Mutations in a nanobody against a TusA family sulfurtransferase

Target, a TusA family protein from Planctomycetales: MTSETLDCQGMSCPMPIVEITKKVKSMESGQTLEVLATDLAFKLDVEAWSRRTGNELMSFDDGEIKKAIIQIT

Starting nanobody: QVQLQESGGGLVQPGGSLRLSCAASGSTSNIIGMGWYRQPPGKQREWVATIIEGIIELYADSVKGRFAISRDNAKNTVYLQMNDLKPEDTAVYYCNAFDDEHISWGQGTQVTVSS

Folding the sequences together gives this model.
């Protein structure tokens, strides 16, 4: 498995999810993506994205800088 | 390369409904998502709703529960169903579409909510 990082800090809705969707198109099943964001809605948005796309939200750290770990399926 | 044409704007009373449409033409196979922004009088353009890959619906807090975005993939058209309209929803509504590198914008359609 390989890890990739996507920095969405400073972006507002819907841009972090847009960028995740774009990035995932270049990734393969089994890879992981770490996403950094600061938007307050990011947790709810990425959870919805995970449910709708079937990619797994492995973890979410809801600190000052929010960090999601997504596994591509 | 994507052209966007909005329609469906108009004058409506508070509590009323409108449905906006945005038809995409041109190189539409690369579109990742489509959405709606609005510009209230004298204010900056603000995000309203986005639908990503036809299935992921995202909404601004001010419209959640009142507006619904959807896409008809066969027609390359996105819709915004606006219910329980309020005077503060008055704005020019702009459709956009985005792919990997570019955002395309429509010309806008006026929505006015007034008694």
């Amino acid at each position: 498995m390989t890890s990739e990082t996507l920095d969405c800090q400073g972006m507002s809705c819907p841009m972090p999810i847009v960028e995740i969707t774009k990035k995932v198109k270049s990734m393969e099943s089994g890879q992981t993506l770490e996403v950094l964001a600061t938007d307050l809605a990011f947790k709810l948005d990425v959870e919805a994205w995970s449910r709708r796309t079937g990619n797994e939200l492995m973890s979410f750290d809801d600190g000052e800088i929010k960090k999601a770990i997504i596994q591509i399926t | 390369q994507v052209q966007l044409q909005e329609s469906g704007g108009g004058l409506v009373q508070p509590g009323g409904s409108l449905r906006l449409s945005c038809a995409a033409s041109g190189s539409t196979s690369n579109i990742i998502g489509m959405g709606w922004y609005r510009q209230p009088p004298g204010k900056q353009r603000e995000w309203v709703a986005t639908i990503i890959e036809g299935i992921i619906e995202l909404y601004a807090d001010s419209v959640k529960g009142r507006f619904a975005i959807s896409r008809d993939n066969a027609k390359n058209t996105v819709y915004l169903q606006m219910n329980d309209l309020k005077p503060e929803d008055t704005a020019v509504y702009y459709c956009n579409a985005f792919d990997d590198e570019h955002i395309s914008w429509g010309q806008g359609t006026q929505v006015t909510v007034s008694s």

The site was mostly helical. One stretch of the target presented Ile17, Val18, Thr21, Lys22 and Lys25, next to a loop carrying Cys13 and Pro14, and another presented Asp45, Trp49 and Arg52. The nanobody met this surface mainly through CDR2, helped by Ile32 in CDR1, Trp47 in the framework, and Phe98 and Asp100 in CDR3. Numbering is sequential along each chain and follows no antibody scheme.

All structures and outcomes here were computed, and none was measured in an experiment. Each mutant was made from the reference, meaning the best nanobody so far, and compared with it. Mutated residues always belong to the nanobody.

Predicted affinity after Ser29 to Phe and Ile56 to Pro stood far below that of the starting reference. Ser29 had made no steady contact, whereas Ile56 had rested against target Trp49 and Arg52. The mutant could not be placed with confidence. Proline may have distorted CDR2, though the two mutations were not separated.

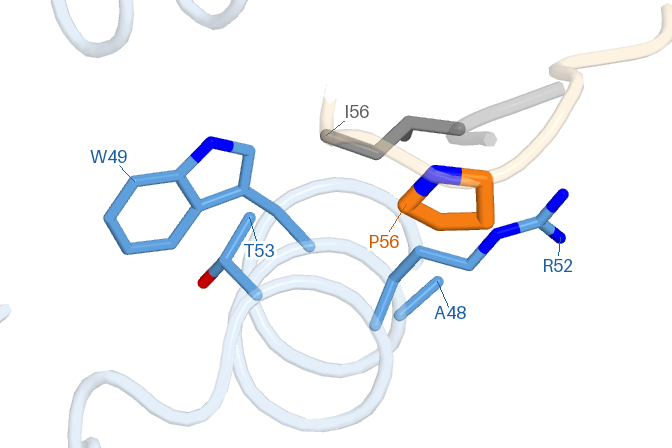
Ile56 to Pro, with the old side chain in gray, the new one in orange, and target Ala48, Trp49, Arg52 and Thr53 in blue. Each close-up shows one of several predicted models, with close polar atoms joined by dashes; a bond that most other predictions lack is treated as absent in the text.

Modelled affinity following Ile56 to Pro and Phe98 to Trp turned out far lower, again without a reliable pose. Phe98 had touched target Val18, where tryptophan might have been too bulky. The proline shared by both mutants was the simpler suspect, and the starting design remained the reference.

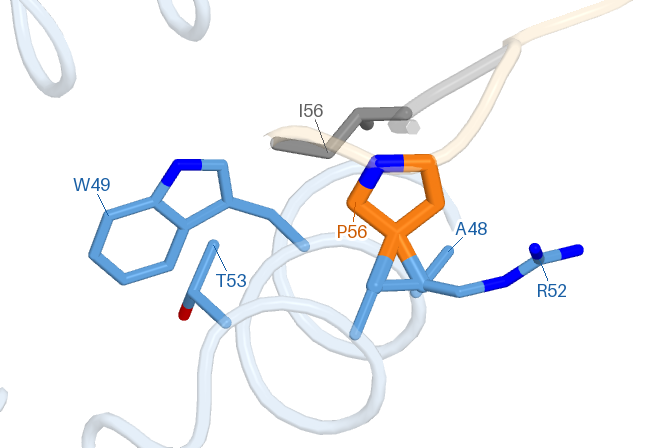
Ile56 to Pro beside target Ala48, Trp49, Arg52 and Thr53.

Together, Thr50 to Met and Leu58 to Arg sharply lowered predicted affinity and were dropped. Both original residues had lain against target Pro14, and Leu58 also reached Ile17 and Asp45. No trustworthy complex emerged. Arginine could in principle pair with Asp45, but burying its charge beside nonpolar residues may have cost more.

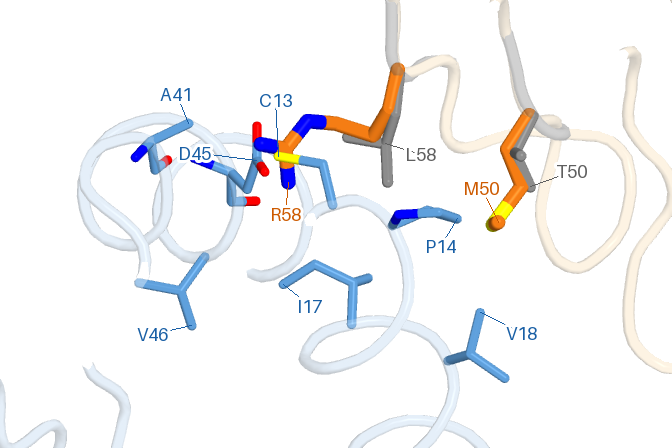
Leu58 to Arg and Thr50 to Met, laid onto the reference pose near target Pro14, Ile17, Val18 and Asp45.

The computed outcome of Thr50 to Met with Asp99 to Gln was no real change in binding, and the reference stayed. Met50 kept the contact with target Pro14 and added Val18, while Gln99 lost the faint contact that Asp99 had with target Lys22. Methionine was thus tolerated here, which pointed to Arg58 as the likelier problem in the previous mutant.

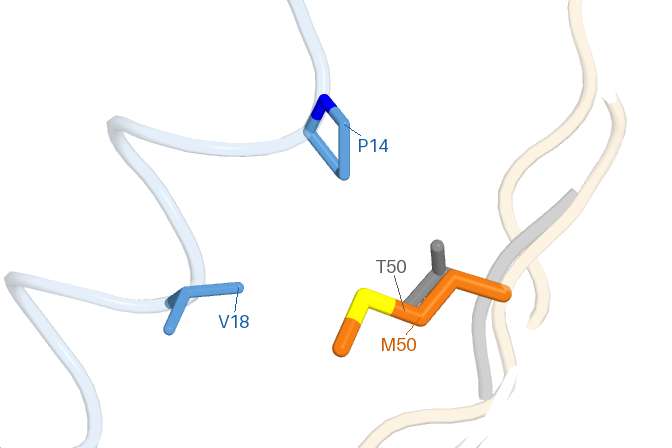
Thr50 to Met beside target Pro14 and Val18.

Computationally, the nanobody carrying Glu53 to Leu and Asp100 to Leu bound more favorably than the reference and replaced it. Leu53 stayed against target Thr21 but gave up the salt bridge to Lys25. Position 100 traded a backbone hydrogen bond to target Lys22 for packing against Lys22 and Lys25, and nanobody Ile55 lost its backbone hydrogen bond to target Arg52. Lysine has a long hydrocarbon stem, and covering it may have outweighed the lost polar contacts, although neither leucine could be credited alone.

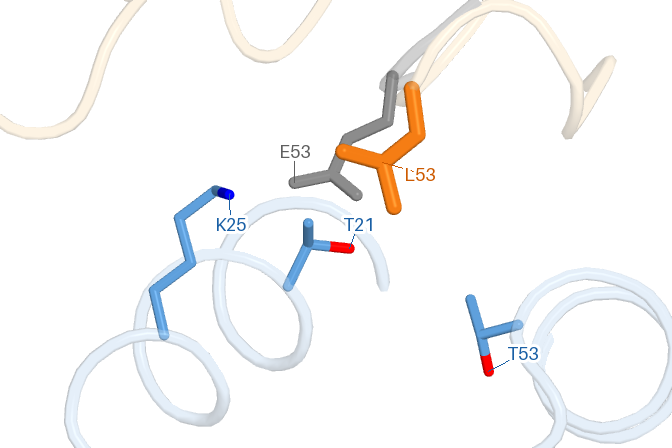
Glu53 to Leu beside target Thr21, Lys25 and Thr53.

After Leu53 to His and Phe98 to Glu, expected affinity stood far below that of the reference, and the pair was discarded. The old side chains had covered target Thr21 and Val18, respectively, and the new ones could not be reliably located. A carboxylate facing nonpolar Val18 was a plausible cause, though histidine may have contributed.

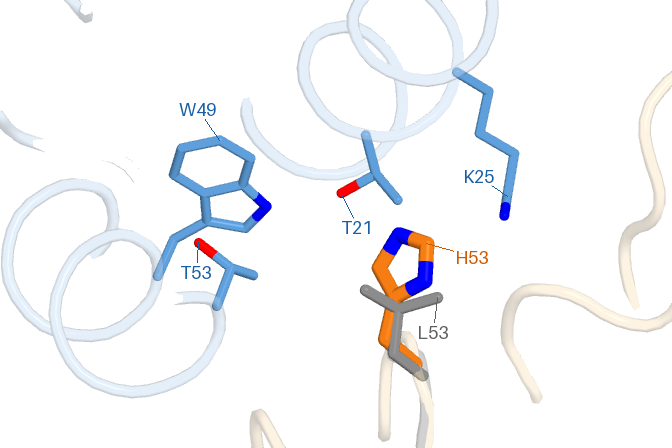
Leu53 to His, laid onto the reference pose near target Thr21, Lys25, Trp49 and Thr53.

Predicted affinity following Leu53 to Glu and Leu58 to Tyr turned out lower, so both leucines stayed. Glu53 recovered its salt bridge with target Lys25, and the bond from nanobody Ile55 to target Arg52 returned. Tyr58 still met target Ile17 and Asp45 and hydrogen bonded to the Asp45 backbone, but lost Pro14. The added polar contacts apparently did not repay the loss of nonpolar packing or the cost of shedding water.

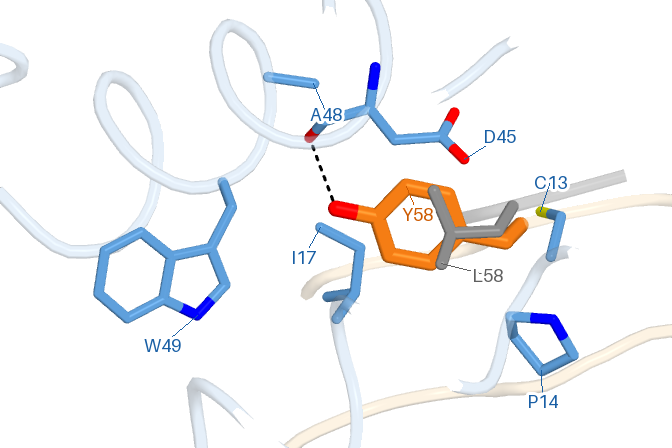
Leu58 to Tyr among target residues including Pro14, Ile17, Asp45 and Trp49.

On its own, Ile32 to Val raised modelled affinity, and this mutant became the reference. In the preceding reference Ile32 had touched target Thr21 and Lys25, and Val32 reached Lys22 as well. Elsewhere, nanobody Ile55 regained its backbone hydrogen bond to target Arg52, and Phe98 spread onto target Pro14 and Met15. Removing one carbon may have let the whole nanobody settle closer.

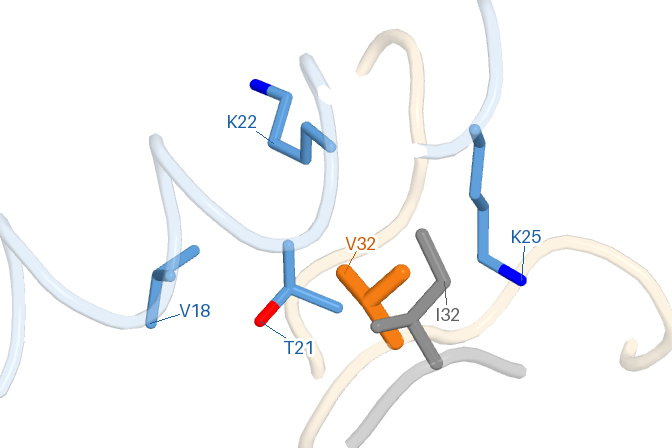
Ile32 to Val beside target Val18, Thr21, Lys22 and Lys25.

The outcome of Ile55 to Glu with Phe98 to Met was a predicted loss of binding, and neither was kept. Glu55 preserved the backbone hydrogen bond to target Arg52, but no longer lay against that residue and formed no salt bridge with it. Met98 held target Met15 and Val18 but let go of Pro14. Nanobody Leu100 gained a backbone hydrogen bond to target Lys22, seemingly too little to offset the thinner packing.

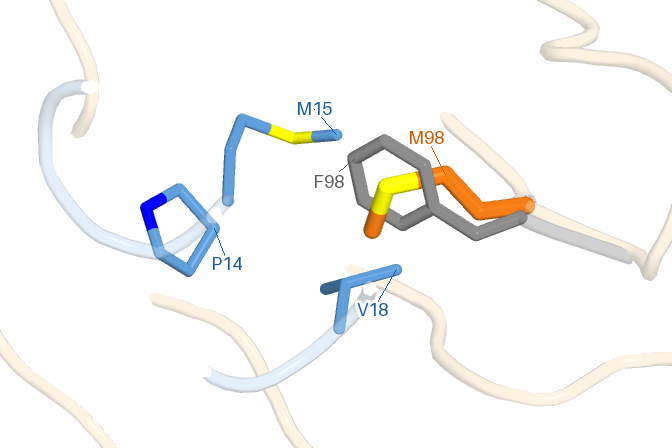
Phe98 to Met beside target Pro14, Met15 and Val18.

In the calculations, the mutant carrying Ile56 to Leu and Asp99 to Glu bound more favorably than the reference, and both mutations were carried forward. Leu56 added target Ala48 to the contacts with Trp49 and Arg52, while Glu99, like the aspartate, only grazed target Lys22. Nanobody Ile55 now reached target Thr53, Glu57 formed a salt bridge with target Arg52, and Leu100 made a backbone hydrogen bond to target Lys22. The different branching of leucine may have seated CDR2 better, but its effect was not isolated.

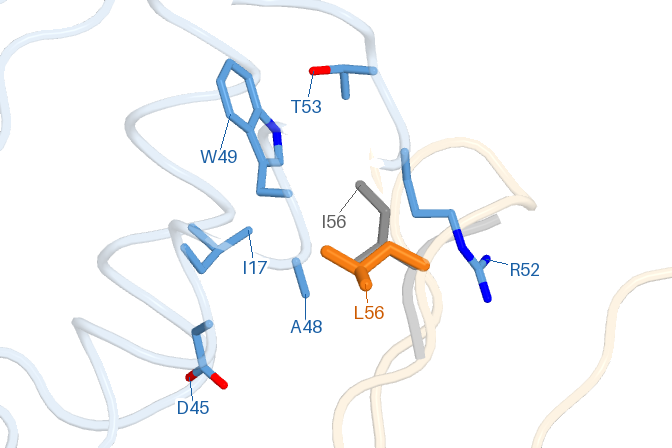
Ile56 to Leu among target residues including Ala48, Trp49, Arg52 and Thr53.

Computed affinity after Val32 to His and Glu57 to Asp stood far below that of the reference, which was retained. Val32 had fitted against target Thr21, Lys22 and Lys25, and Glu57 had paired with target Arg52. With no dependable pose, the cause was uncertain. Histidine may have crowded a spot that had favored a smaller residue, and aspartate may have been too short for the salt bridge.

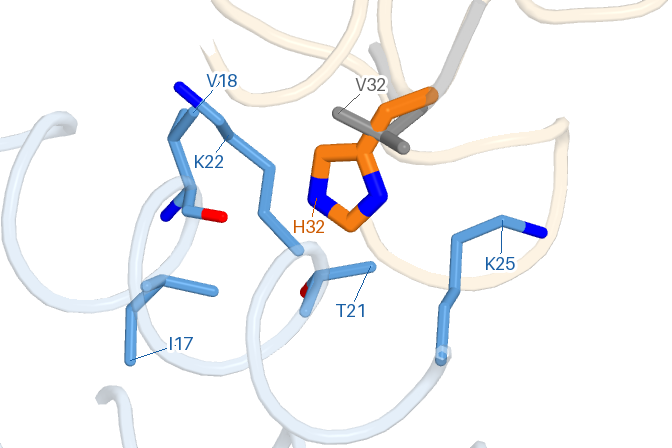
Val32 to His, laid onto the reference pose near target Val18, Thr21, Lys22 and Lys25.

Following Phe98 to Leu and Glu99 to Gly, expected affinity turned out lower, and the pair was set aside. Leu98 touched only target Val18, leaving Pro14 and Met15, and nanobody Ile52 lost its own contact with Val18. Position 99 remained marginal to the interface. Leucine probably could not span the patch covered by the ring, though glycine may also have loosened CDR3.

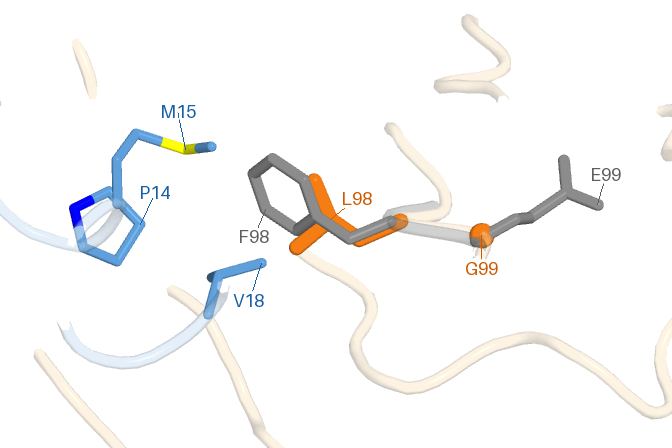
Phe98 to Leu and Glu99 to Gly, with target Pro14, Met15 and Val18.

Combining Thr50 to Ala and Phe98 to Tyr left predicted affinity about unchanged, so the reference held. Ala50 still touched target Pro14, and Tyr98 covered Pro14, Met15 and Val18 as phenylalanine had, suggesting that the ring was what mattered. The contact of nanobody Ile52 with target Val18 and the salt bridge from Glu57 to target Arg52 both disappeared without evident net cost.

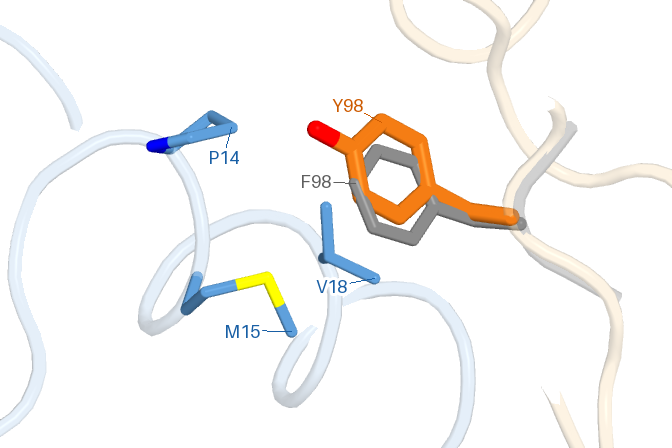
Phe98 to Tyr beside target Pro14, Met15 and Val18.

The modelled outcome of Leu53 to Ser with Ile55 to Trp was a loss of binding, and neither was adopted. Ser53 only brushed target Thr21. Trp55 kept the backbone hydrogen bond and packing with target Arg52 but lost Thr53, while nanobody Leu56 and Glu57 both lost their interactions with Arg52. Serine may have been too small, and tryptophan may have displaced its neighbors.

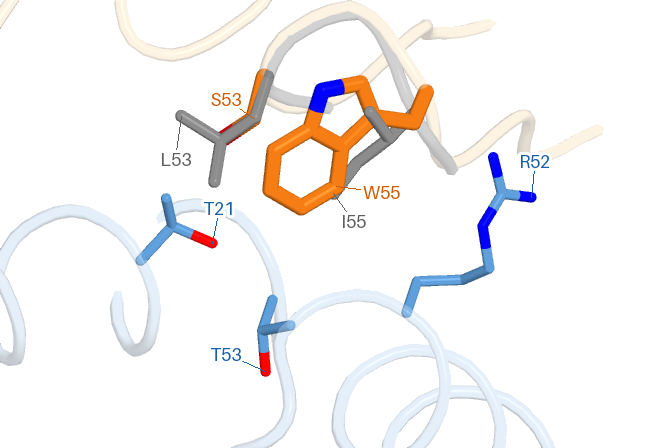
Ile55 to Trp and Leu53 to Ser beside target Thr21, Arg52 and Thr53.

Computationally, the nanobody carrying only Leu58 to Phe bound less favorably than the reference, so leucine stayed. The ring kept target Ile17 and Asp45 but exchanged Pro14 for Cys13. Along CDR2, Ile52 lost target Ile17, Ile55 lost target Thr53, and Glu57 lost its salt bridge. The larger residue seemed to shift the loop, consistent with the earlier Tyr58 mutant, which had also left Pro14.

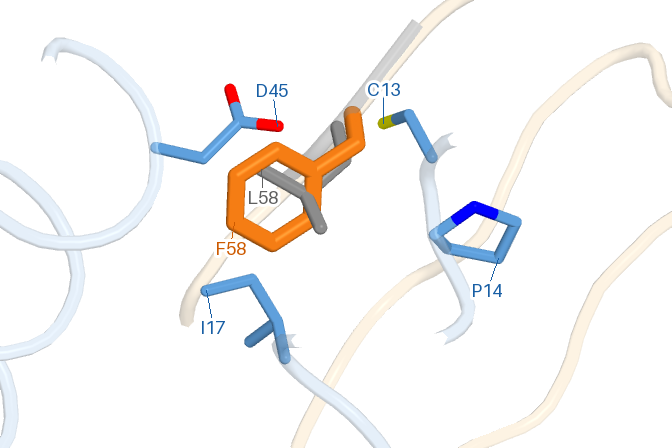
Leu58 to Phe beside target Cys13, Pro14, Ile17 and Asp45.

Predicted affinity after Asn30 to Asp and His102 to Ser stood about level with that of the reference, which was kept. Neither position made steady contact with the target before or after, which probably explained the indifference.

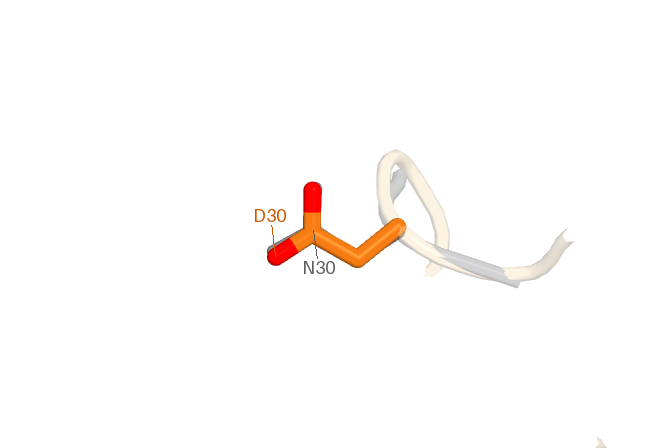
Asn30 to Asp, with no target residue near enough to be drawn.

The best design overall carried Ile32 to Val, Glu53 to Leu, Ile56 to Leu, Asp99 to Glu and Asp100 to Leu. It had a confidently modelled interface and was predicted to bind far better than the starting nanobody.

Final nanobody: QVQLQESGGGLVQPGGSLRLSCAASGSTSNIVGMGWYRQPPGKQREWVATIILGILELYADSVKGRFAISRDNAKNTVYLQMNDLKPEDTAVYYCNAFELEHISWGQGTQVTVSS

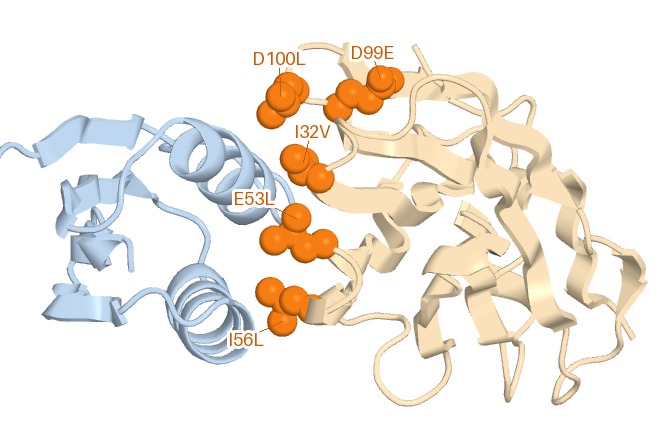
The whole final complex, with the target in pale blue, the nanobody in pale orange, and side chains that differ from the start as orange spheres.

The predictions favored a closely fitted, mostly nonpolar binding face. Nanobody Val32, Leu53 and Leu100 covered target Thr21, Lys22 and Lys25, where the leucine pair did better than the original acidic pair despite the nearby positive charges. A Phe or Tyr ring at position 98 spanned target Pro14, Met15 and Val18. In CDR2, the favored arrangement placed aliphatic Ile55 and Leu56 around target Arg52, supported by a Glu57 salt bridge that appeared dispensable, and Leu58 against target Pro14, Ile17 and Asp45. Nanobody Trp47 and Ile52 also carried contacts but were never varied, while positions 30, 50, 99 and 102 tolerated some change.

The predictions argued against proline at 56, aromatic or charged residues at 58, nonaromatic residues at 98, histidine at 32, polar residues at 53, and Glu or Trp at 55. Most of these warnings came from paired mutations and remained inferences. Only the preferences for Val over Ile at 32 and Leu over Phe at 58 were isolated, and both favored the smaller nonpolar side chain.